Target: phosphoglycerate mutase (2,3-diphosphoglycerate-dependent), from Eubacteriales; the sequence may be one domain of it.

Target sequence: MRILILRHGETEWNTCARLQGQTDIPLNENGVRLAGITGEKMRDVPIDICYTSPLERAKETARLILGDRHVPIIEDVRLKEISFGSWEGICCRRGQNELPKDFLENFYINPFSPRMVMPEDGESFRELSERTQDFVRDLTADPSLQDKHVLLSCHGCSSRALLGYMSGTPLEKDFWRGTVPPNCSVSVVDYRDGSFTVIEEDRIYYDKKEWKNHYER
Starting binder, a 71-residue minibinder: FNIDVEMLTEEEIDNLSNRELMAYYRRVFRALQEERAALEEDGDDSEELAEAEAIIDEVYDILSEYMFAQI

Predicted complex (target, then binder):
Amino acid sequence: MRILILRHGETEWNTCARLQGQTDIPLNENGVRLAGITGEKMRDVPIDICYTSPLERAKETARLILGDRHVPIIEDVRLKEISFGSWEGICCRRGQNELPKDFLENFYINPFSPRMVMPEDGESFRELSERTQDFVRDLTADPSLQDKHVLLSCHGCSSRALLGYMSGTPLEKDFWRGTVPPNCSVSVVDYRDGSFTVIEEDRIYYDKKEWKNHYER
Amino acid sequence: FNIDVEMLTEEEIDNLSNRELMAYYRRVFRALQEERAALEEDGDDSEELAEAEAIIDEVYDILSEYMFAQI
Repeated sequence: MRILILRHGETEWNTCARLQGQTDIPLNENGVRLAGITGEKMRDVPIDICYTSPLERAKETARLILGDRHVPIIEDVRLKEISFGSWEGICCRRGQNELPKDFLENFYINPFSPRMVMPEDGESFRELSERTQDFVRDLTADPSLQDKHVLLSCHGCSSRALLGYMSGTPLEKDFWRGTVPPNCSVSVVDYRDGSFTVIEEDRIYYDKKEWKNHYER
Repeated sequence: FNIDVEMLTEEEIDNLSNRELMAYYRRVFRALQEERAALEEDGDDSEELAEAEAIIDEVYDILSEYMFAQI
């Protein structure tokens, strides 16, 4: 099995650092455009089936990438982004929120820190990891998929949870794997005989200068 | 106030990719959190703790520009 892990295209809340979670924010114009470019560049990449988060930004990115290809798209709630509950919509930039310091300081560094806090009406990073691992166990156990190319359309936190499990990296050591995955990025993992092999991480098919947050050089 | 991490010069920092830069500042920030925790456990040096908090806030501002703008 070959697994392609996709992060959704850009939304307006990406551009202003607002926590999205399970709030159903659509792709912005740039997100639609770059997803279209990604799909065009990926036209020769084999994809037999897609599983997607039910959130519209992930579904629309999958539709744009697959284009006219007759690939089944199946929703699975285990692929949803982490829930930030009542914190959804809050801007994470310093001086623009009243979020707890223990959230802001640990979210990017180690979201499994004993000091890490999440809202009571949201999800913990452990809960996210458990549901994404449950999805991967069902995916890899399906005998009909063993020779297939599977696209997973998901989010920033959920894609890192999937990739961390598949790579065997302890999540508490490096959940983020250096940075948040770029919008419309694809990571590739092979599964064979009970073993995962990471082939490629965070591939973008558009010019990296077109990604709005261009701190890479 | 000292932390147990190799500090890079401005020239070395300017030559890093974003991924390398994030890895560096995450190491620095983690070391600062550990030092603050040690100072809090000792319970007796409000001046050194205030200095640690100010440096933590400065490094947080650097990290947040690369991270939360992408979430």

Structures and outcomes alike are computed: a structure prediction model, not a laboratory assay, judges every design here.

## Design 1: R26M

One swap, R26M, is made in helix 2 of the starting binder, and it leaves predicted binding about unchanged. The starting design remains the best design so far. Arg26 packs against the target's Ile109, and Met26 does the same. A likely reason for the small effect is that methionine, though uncharged, is also long enough to cover this nonpolar residue. In this pose the arginine's charge has no acidic partner on the target to lose.

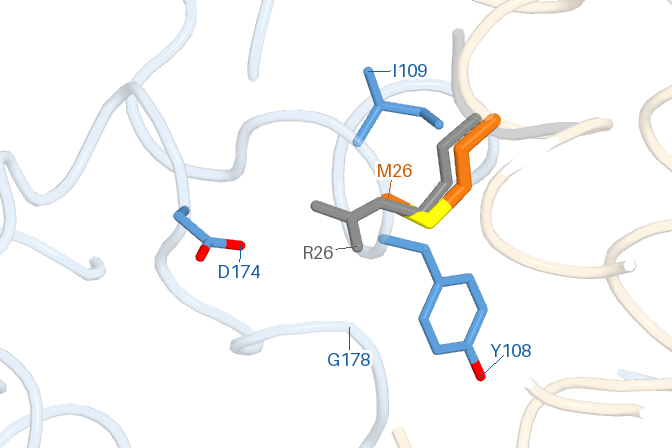
Close-up of R26M near the target's Tyr108, Ile109, Asp174 and Gly178, with the old side chain in gray, the new one in orange and the target in blue. In every panel, a dashed line is a polar contact in that particular model; only those that persist from model to model count as bonds in the text.

## Design 2: M22I

The swap M22I, also in helix 2, is predicted to boost binding over the starting design. It is carried forward. Met22 has no steady contact with the target, whereas Ile22 packs against the target's Thr179, in a loop. Isoleucine is a compact, nonpolar side chain, and the new contact probably accounts for at least part of the gain. Because this is a single swap, the predicted improvement belongs to it alone.

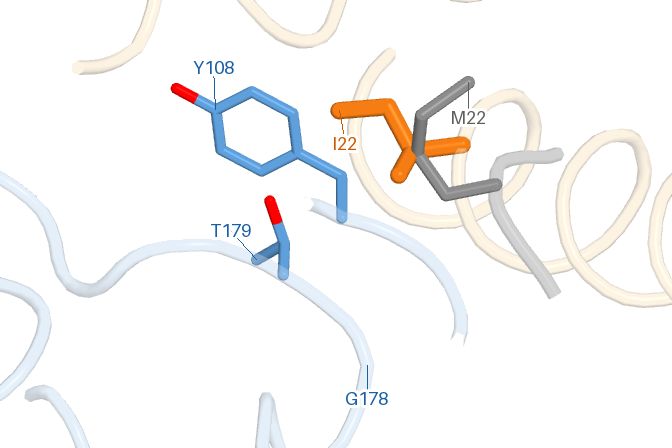
Close-up of M22I beside the target's Tyr108, Gly178 and Thr179.

## Design 3: R30E/Q33E/E40A/I55Q

This design combines three swaps in helix 2, R30E, Q33E and E40A, with I55Q in helix 3. Together they are predicted to diminish binding sharply, so the best design so far stays in place. Before the change, the side chain of Arg30 hydrogen-bonds to the backbone of the target's Ile109 and Lys173, Gln33 bonds to the backbone of Glu105 and to Asn106, and Glu40 forms a salt bridge with Arg115. Ile55 has no steady contact. The model no longer places the new binder reliably, so its contacts can't be read. One plausible problem is charge: Q33E puts an acid near the target's Glu105. The four swaps can't be separated.

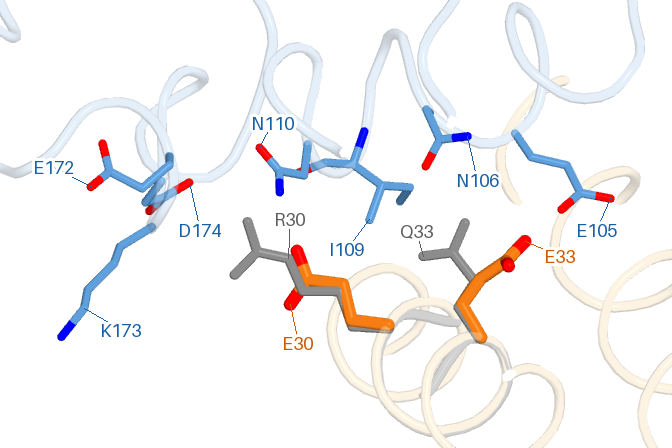
Close-up of R30E and Q33E, laid onto the earlier design's pose, with the target's Glu105, Asn106, Ile109 and Lys173 among the residues drawn.

## Design 4: E65H

E65H, in helix 3, makes no clear difference to predicted binding, and the best design so far is kept. Glu65 has no steady contact with the target, and His65 only grazes His214. Elsewhere, the binder's Asp57 trades a salt bridge with Lys101 for one with Arg94, while Tyr60 gains packing on Arg94 and Arg19 loses packing on Thr179. These gains and losses may roughly cancel.

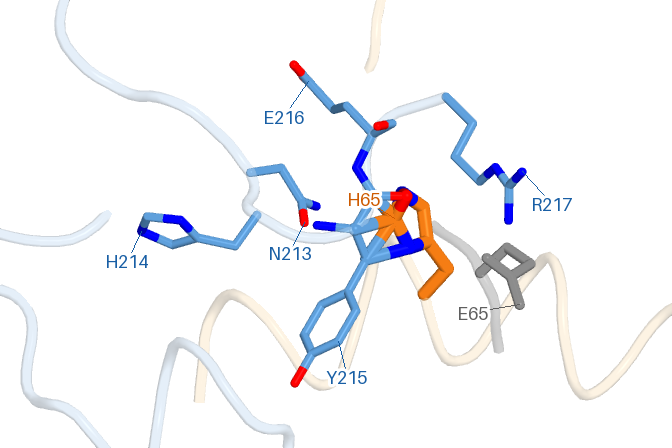
Close-up of E65H near the target's Asn213, His214, Tyr215 and Glu216.

## Design 5: S17D/F29L/S64G/E65H

Here E65H returns alongside S17D, in a loop, F29L in helix 2 and S64G in helix 3. The set is predicted to boost binding by a large margin, and all four swaps are carried forward. The whole pose shifts. His65 now packs on the target's Arg93, Arg94 and Tyr215, and its side chain bonds to the backbone of Arg94. The backbone of Gly64 bonds to Tyr108, Leu29 packs on Tyr108 and Ile109, and Asp17 comes close to Lys208. Arg19 also gains bonds to Thr179 and to the backbone of Val180. The new pose probably matters more than any one contact, since E65H alone changes little. The other three swaps are not tested separately.

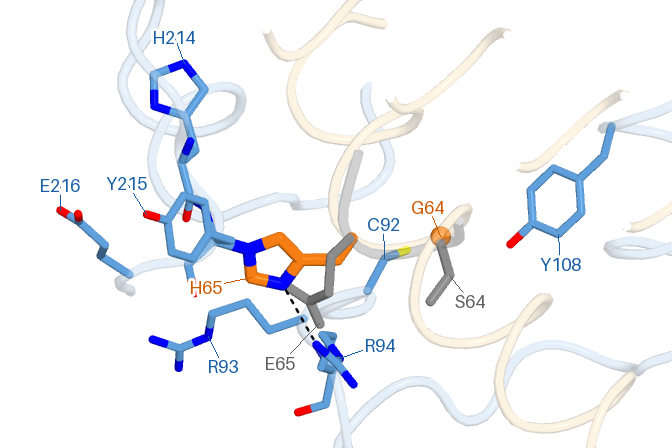
Close-up of E65H and S64G, with the old binder laid onto the new pose, near the target's Cys92, Arg93, Arg94, Tyr108 and Tyr215.

## Design 6: R19L/I22L/Y60Q/F68I

Two swaps fall in helix 2, R19L and I22L, and two in helix 3, Y60Q and F68I. As a group they are predicted to diminish binding strongly, and none is kept. Arg19 has a salt bridge with the target's Asp202 and bonds to Thr179 and the backbone of Val180; Leu19 retains only packing on Trp211. Leu22 touches Thr179 less than Ile22 does. Gln60 loses Tyr60's bonds to Glu105 and Tyr108, and Ile68 covers fewer residues than Phe68, giving up Leu99, Leu104 and Tyr108. Losing the positive charge beside Asp202 is a likely contributor, though the group hides each swap's share.

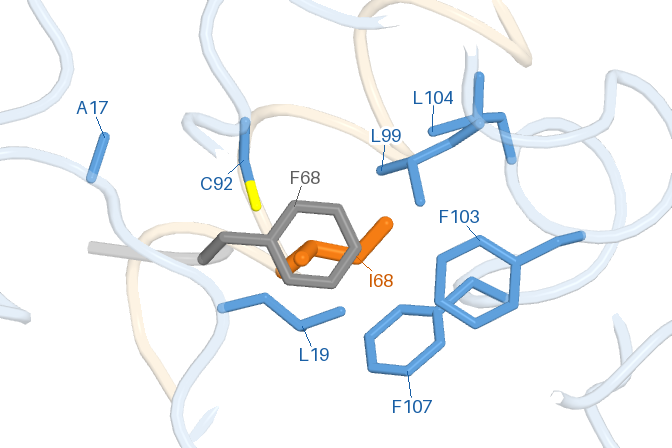
Close-up of F68I among the target's Leu19, Cys92, Leu99, Phe103, Leu104 and Phe107.

## Design 7: N18P/R30K/Q33V/Q70N

N18P, R30K and Q33V in helix 2 join Q70N near the end of helix 3. Binding is predicted to improve, and the whole set is carried forward. Pro18 keeps packing on the target's Trp211 but loses Asn18's bond to Asn213. Lys30 still packs on Ile109, as Arg30 does. Val33 adds Ile109 to the packing on Glu105, a contact that suits a nonpolar side chain. Asn70 keeps its backbone bond to Arg7 and its packing on Val180 and Trp211, but loses a side-chain bond to Trp211. The contacts explain the gain only in part, and no swap can claim it alone.

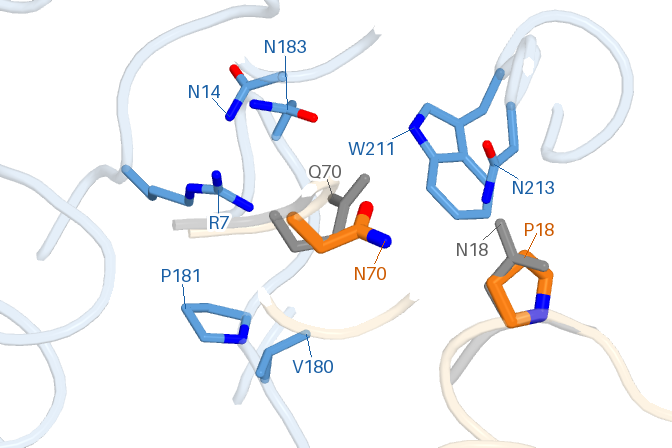
Close-up of Q70N and N18P near the target's Arg7, Val180, Trp211 and Asn213.

## Design 8: A23V/L29F/E58K/Y60D

With A23V and L29F in helix 2, and E58K and Y60D in helix 3, predicted binding stays about level. The best design so far doesn't change. Val23 grazes Gly178 and Thr179 just as Ala23 does, and Phe29 adds Glu105 to Leu29's packing on Tyr108 and Ile109. Lys58 makes only slight contact. Asp60 keeps the bonding to Tyr108 but gives up Tyr60's contacts with Lys101 and Glu105. Gains and losses may offset each other, so this doesn't show that each swap is harmless.

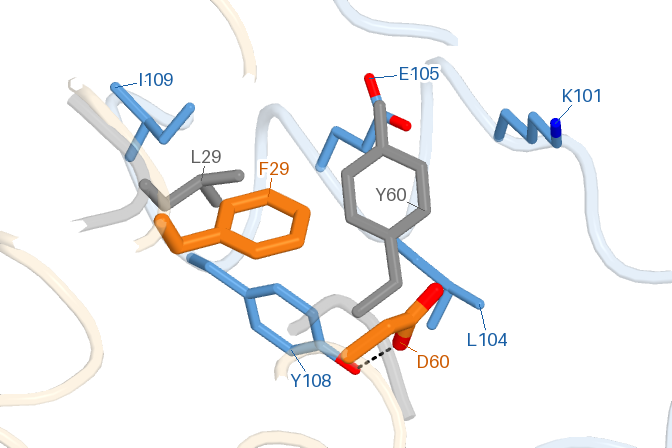
Close-up of Y60D and L29F near the target's Lys101, Glu105, Tyr108 and Ile109.

## Design 9: L63F

L63F is a single swap in helix 3, and it is predicted to diminish binding severely. Leu63 therefore stays. Both side chains pack on the target's Tyr108, so the direct contact alone doesn't explain the drop. The losses appear in helix 2: Arg19 no longer bonds to the backbone of Val180, and Arg26 loses its packing on Trp176 and its bond to the backbone of Gly178. Phenylalanine is bulkier than leucine, and it may push the binder out of its preferred placement.

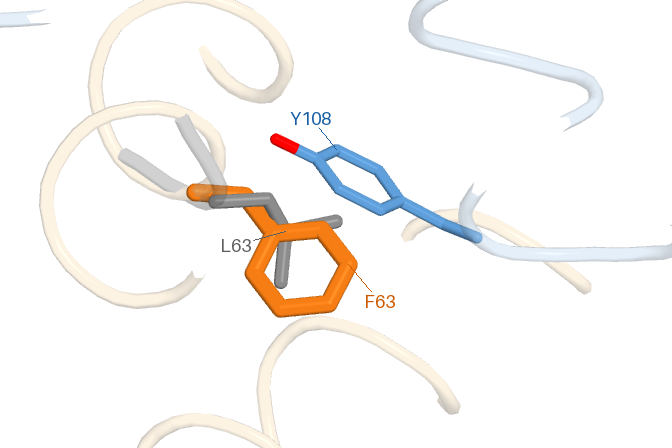
Close-up of L63F against the target's Tyr108.

## Design 10: D17K/A23F/H65E/A69D

The swaps are D17K in the loop, A23F in helix 2, and H65E and A69D in helix 3. Combined, they are predicted to diminish binding, and the best design so far is retained. Asp17 forms a salt bridge with the target's Lys208; Lys17 places a like charge there instead, which probably hurts. Phe23 packs on Gly178. Glu65 gives up His65's packing on Tyr215 and its backbone bond to Cys92. Asp69 does gain a salt bridge with Arg93, but the set as a whole still falls short.

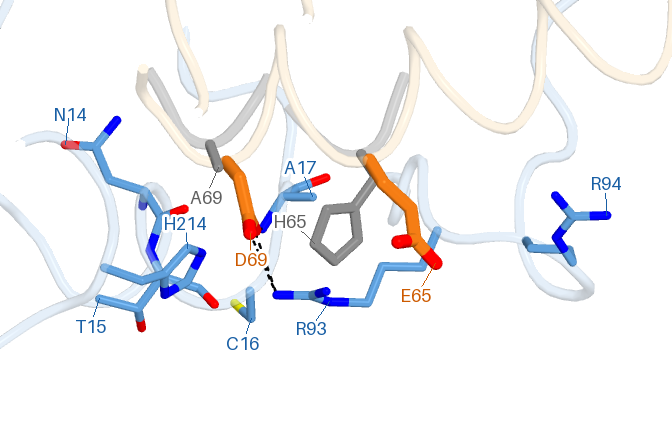
Close-up of A69D and H65E near the target's Ala17, Arg93, Arg94 and His214.

## Design 11: P18E/D57Q/E58Q/H65Y

P18E in helix 2 is combined with D57Q, E58Q and H65Y in helix 3, and binding is predicted to weaken. None of the four is adopted. Tyr65 gains contacts, packing on the target's Ala17, Arg93, His214 and Tyr215. Glu18 swaps packing on Trp211 for contacts with Asn213 and His214. Gln57, however, loses Asp57's salt bridge with Lys101, and the missing negative charge is a reasonable partial explanation. More contact at position 65 doesn't rescue the design.

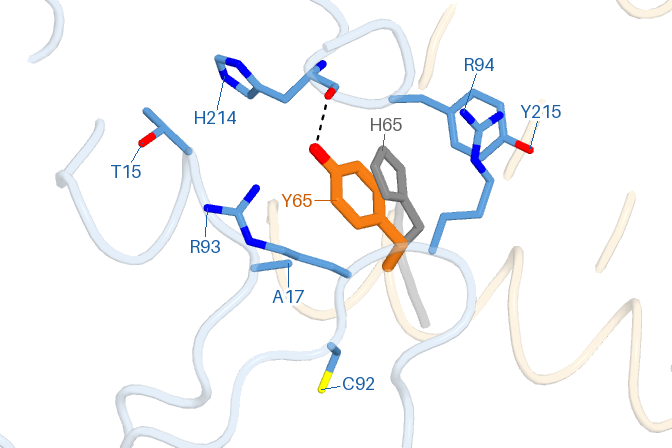
Close-up of H65Y near the target's Ala17, Arg93, His214 and Tyr215.

## Design 12: A23L

A23L, alone in helix 2, has little effect on predicted binding, so Ala23 is kept. The larger leucine packs on the target's Gly178, where alanine makes only light contact. Farther away, Phe68 gains packing on Leu99 while Ile71 loses packing on Val180. Extra nonpolar surface beside a glycine may simply add little.

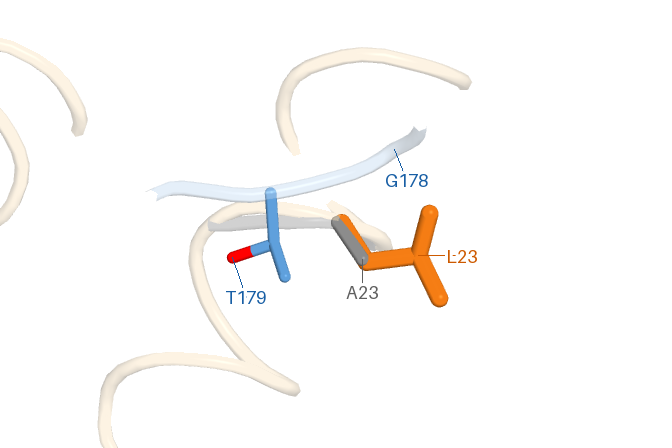
Close-up of A23L next to the target's Gly178 and Thr179.

## Design 13: P18M/A23L/Y66W/M67V

A23L appears again, now with P18M in helix 2 and Y66W and M67V in helix 3. This combination is predicted to diminish binding heavily, and the best design so far holds. Met18 adds Lys212 to the packing on Trp211, and Trp66 packs on Tyr215. Val67 keeps Phe107 and Tyr108 but loses Met67's contacts with Trp176 and Val180, perhaps because it is shorter. A23L alone is close to neutral, so the trouble probably involves the other three swaps.

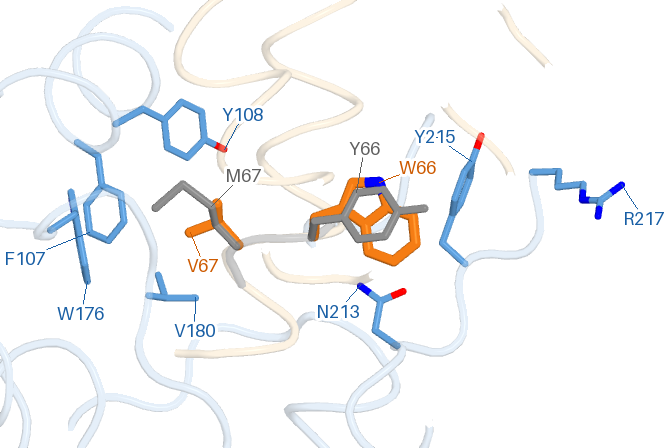
Close-up of M67V and Y66W near the target's Phe107, Tyr108, Trp176, Val180 and Tyr215.

## Design 14: A23G/L29I/D61R/I71V

A23G and L29I in helix 2, D61R in helix 3 and I71V at the tail are predicted to diminish binding greatly. All four are dropped. Gly23 has no steady contact, and Ile29 loses Leu29's packing on Tyr108. Val71 loses backbone bonds to the target's Arg7 and Asn14 and settles against Phe84 and Phe107. Asp61 packs on Arg94, but Arg61 makes no steady contact, plausibly because the two positive charges repel. Arg19 also loses its bonds to Thr179 and Val180, so the damage is spread out.

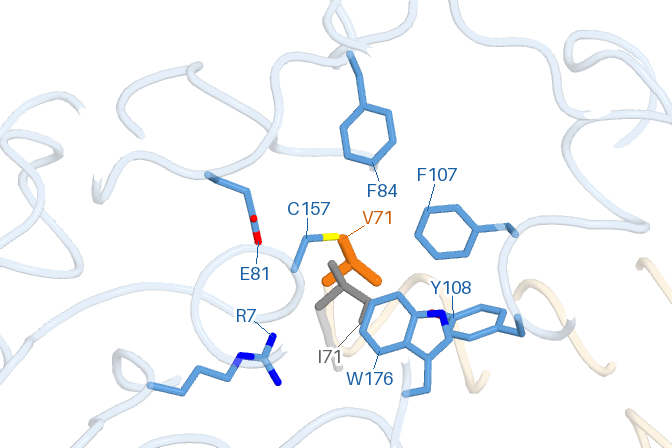
Close-up of I71V near the target's Arg7, Phe84, Phe107 and Trp176.

## Design 15: E58F/L63D/G64N/N70D

All four swaps, E58F, L63D, G64N and N70D, lie in helix 3, and together they are predicted to diminish binding drastically. The best design so far remains. Asp63 loses Leu63's packing on the target's Tyr108, and an acid is a poor replacement for a nonpolar side chain there. Asn64 loses the backbone bond to Tyr108 but contacts Arg94. Asp70 keeps the backbone bond to Arg7 and loses packing on Trp211. Phe58 finds no steady partner.

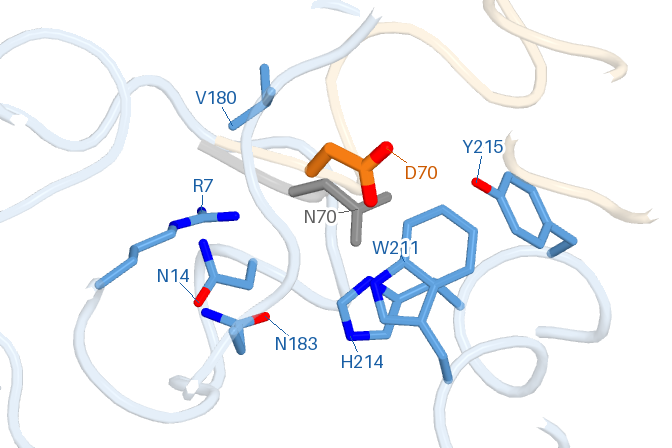
Close-up of N70D near the target's Arg7, Val180, Trp211 and Asn183.

## Design 16: I22V/R26A/L29R/V33D

Helix 2 takes all four swaps here: I22V, R26A, L29R and V33D. Binding is predicted to suffer badly, and none is carried forward. In the best design so far, Arg26 has a salt bridge with the target's Asp174 and packs on Trp176, while Ile22, Leu29 and Val33 supply nonpolar packing. The model gives no dependable placement for the new binder, so its own contacts remain unknown. Removing the charge that pairs with Asp174 likely contributes. R26M is tolerated earlier, but in a pose without that salt bridge.

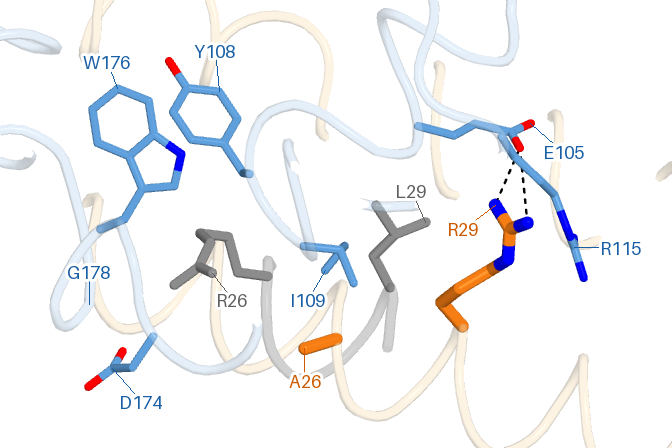
Close-up of R26A and L29R near the target's Tyr108, Ile109, Asp174 and Trp176.

## Design 17: I56M

I56M, in helix 3, produces no meaningful change in predicted binding, and Ile56 stays. Either side chain only brushes the target's Glu105. A few contacts shift elsewhere, with Ile71 moving from Val180 towards Phe107. Both residues are nonpolar and sit at the margin of the interface, which probably explains the small effect.

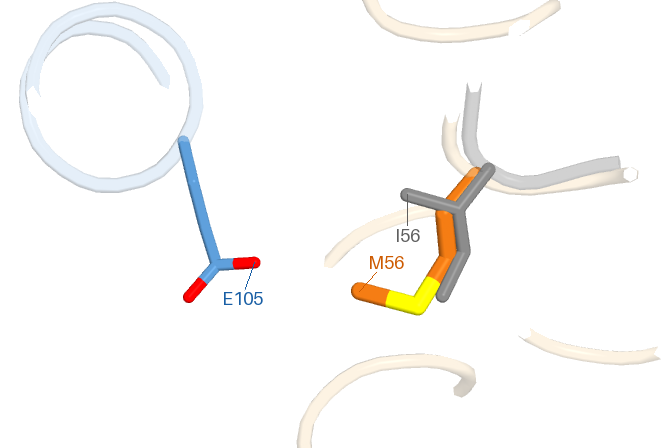
Close-up of I56M beside the target's Glu105.

## The final design

The overall best is design 7, which carries M22I, S17D/F29L/S64G/E65H and N18P/R30K/Q33V/Q70N. It is predicted to bind far better than the starting design.

Final binder: FNIDVEMLTEEEIDNLDPRELIAYYRRVLKALVEERAALEEDGDDSEELAEAEAIIDEVYDILGHYMFANI

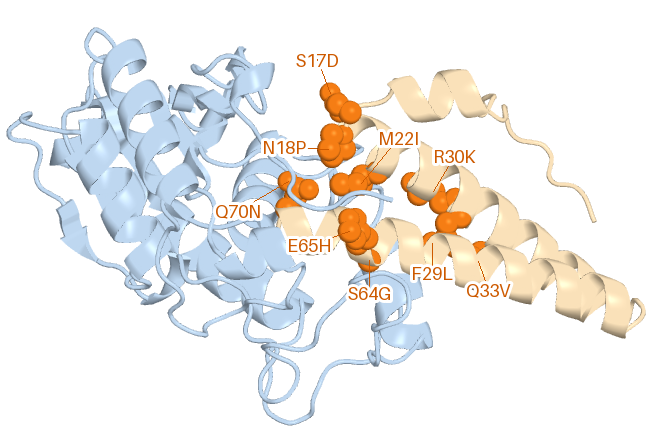
The whole final complex, with the target in pale blue, the binder in pale orange and the side chains that differ from the start as orange spheres.

## What this target wants from a binder

The predictions favor a nonpolar helix 3 face against the target's Tyr108 and Phe107. Leu63 is the clearest case: phenylalanine alone is costly, and aspartate appears in a failing group. Phe68 and Met67 also cover this area, and their smaller replacements occur only in failing groups.

On helix 2, Ile22 beats methionine on its own. Leu29 and Val33 suit the surface around Ile109. Phenylalanine at 29 is tolerated within a group, while acids at 33, near Glu105, appear only in groups that lose a reliable pose.

Charges are best matched to their partners: Arg19 with Asp202, Arg26 with Asp174, Asp17 with Lys208 and Asp57 with Lys101. Swaps that remove or reverse these charges in the final pose all sit in weaker groups, so the pattern is suggestive, not proven.

At position 65, histidine helps only in company; alone it is neutral, and glutamate or tyrosine comes with weaker designs. Gly64 and the tail at Asn70 and Ile71 contribute backbone bonds that seem worth preserving. Positions 23 and 56 offer little to gain, since A23L and I56M alone barely matter. Tyr60 makes many contacts, yet aspartate there is tolerated in one group.

What to avoid, on these predictions, is extra bulk at 63, acids near Glu105, positive charge near Lys208 or Arg94, and counting contacts as if more were always better.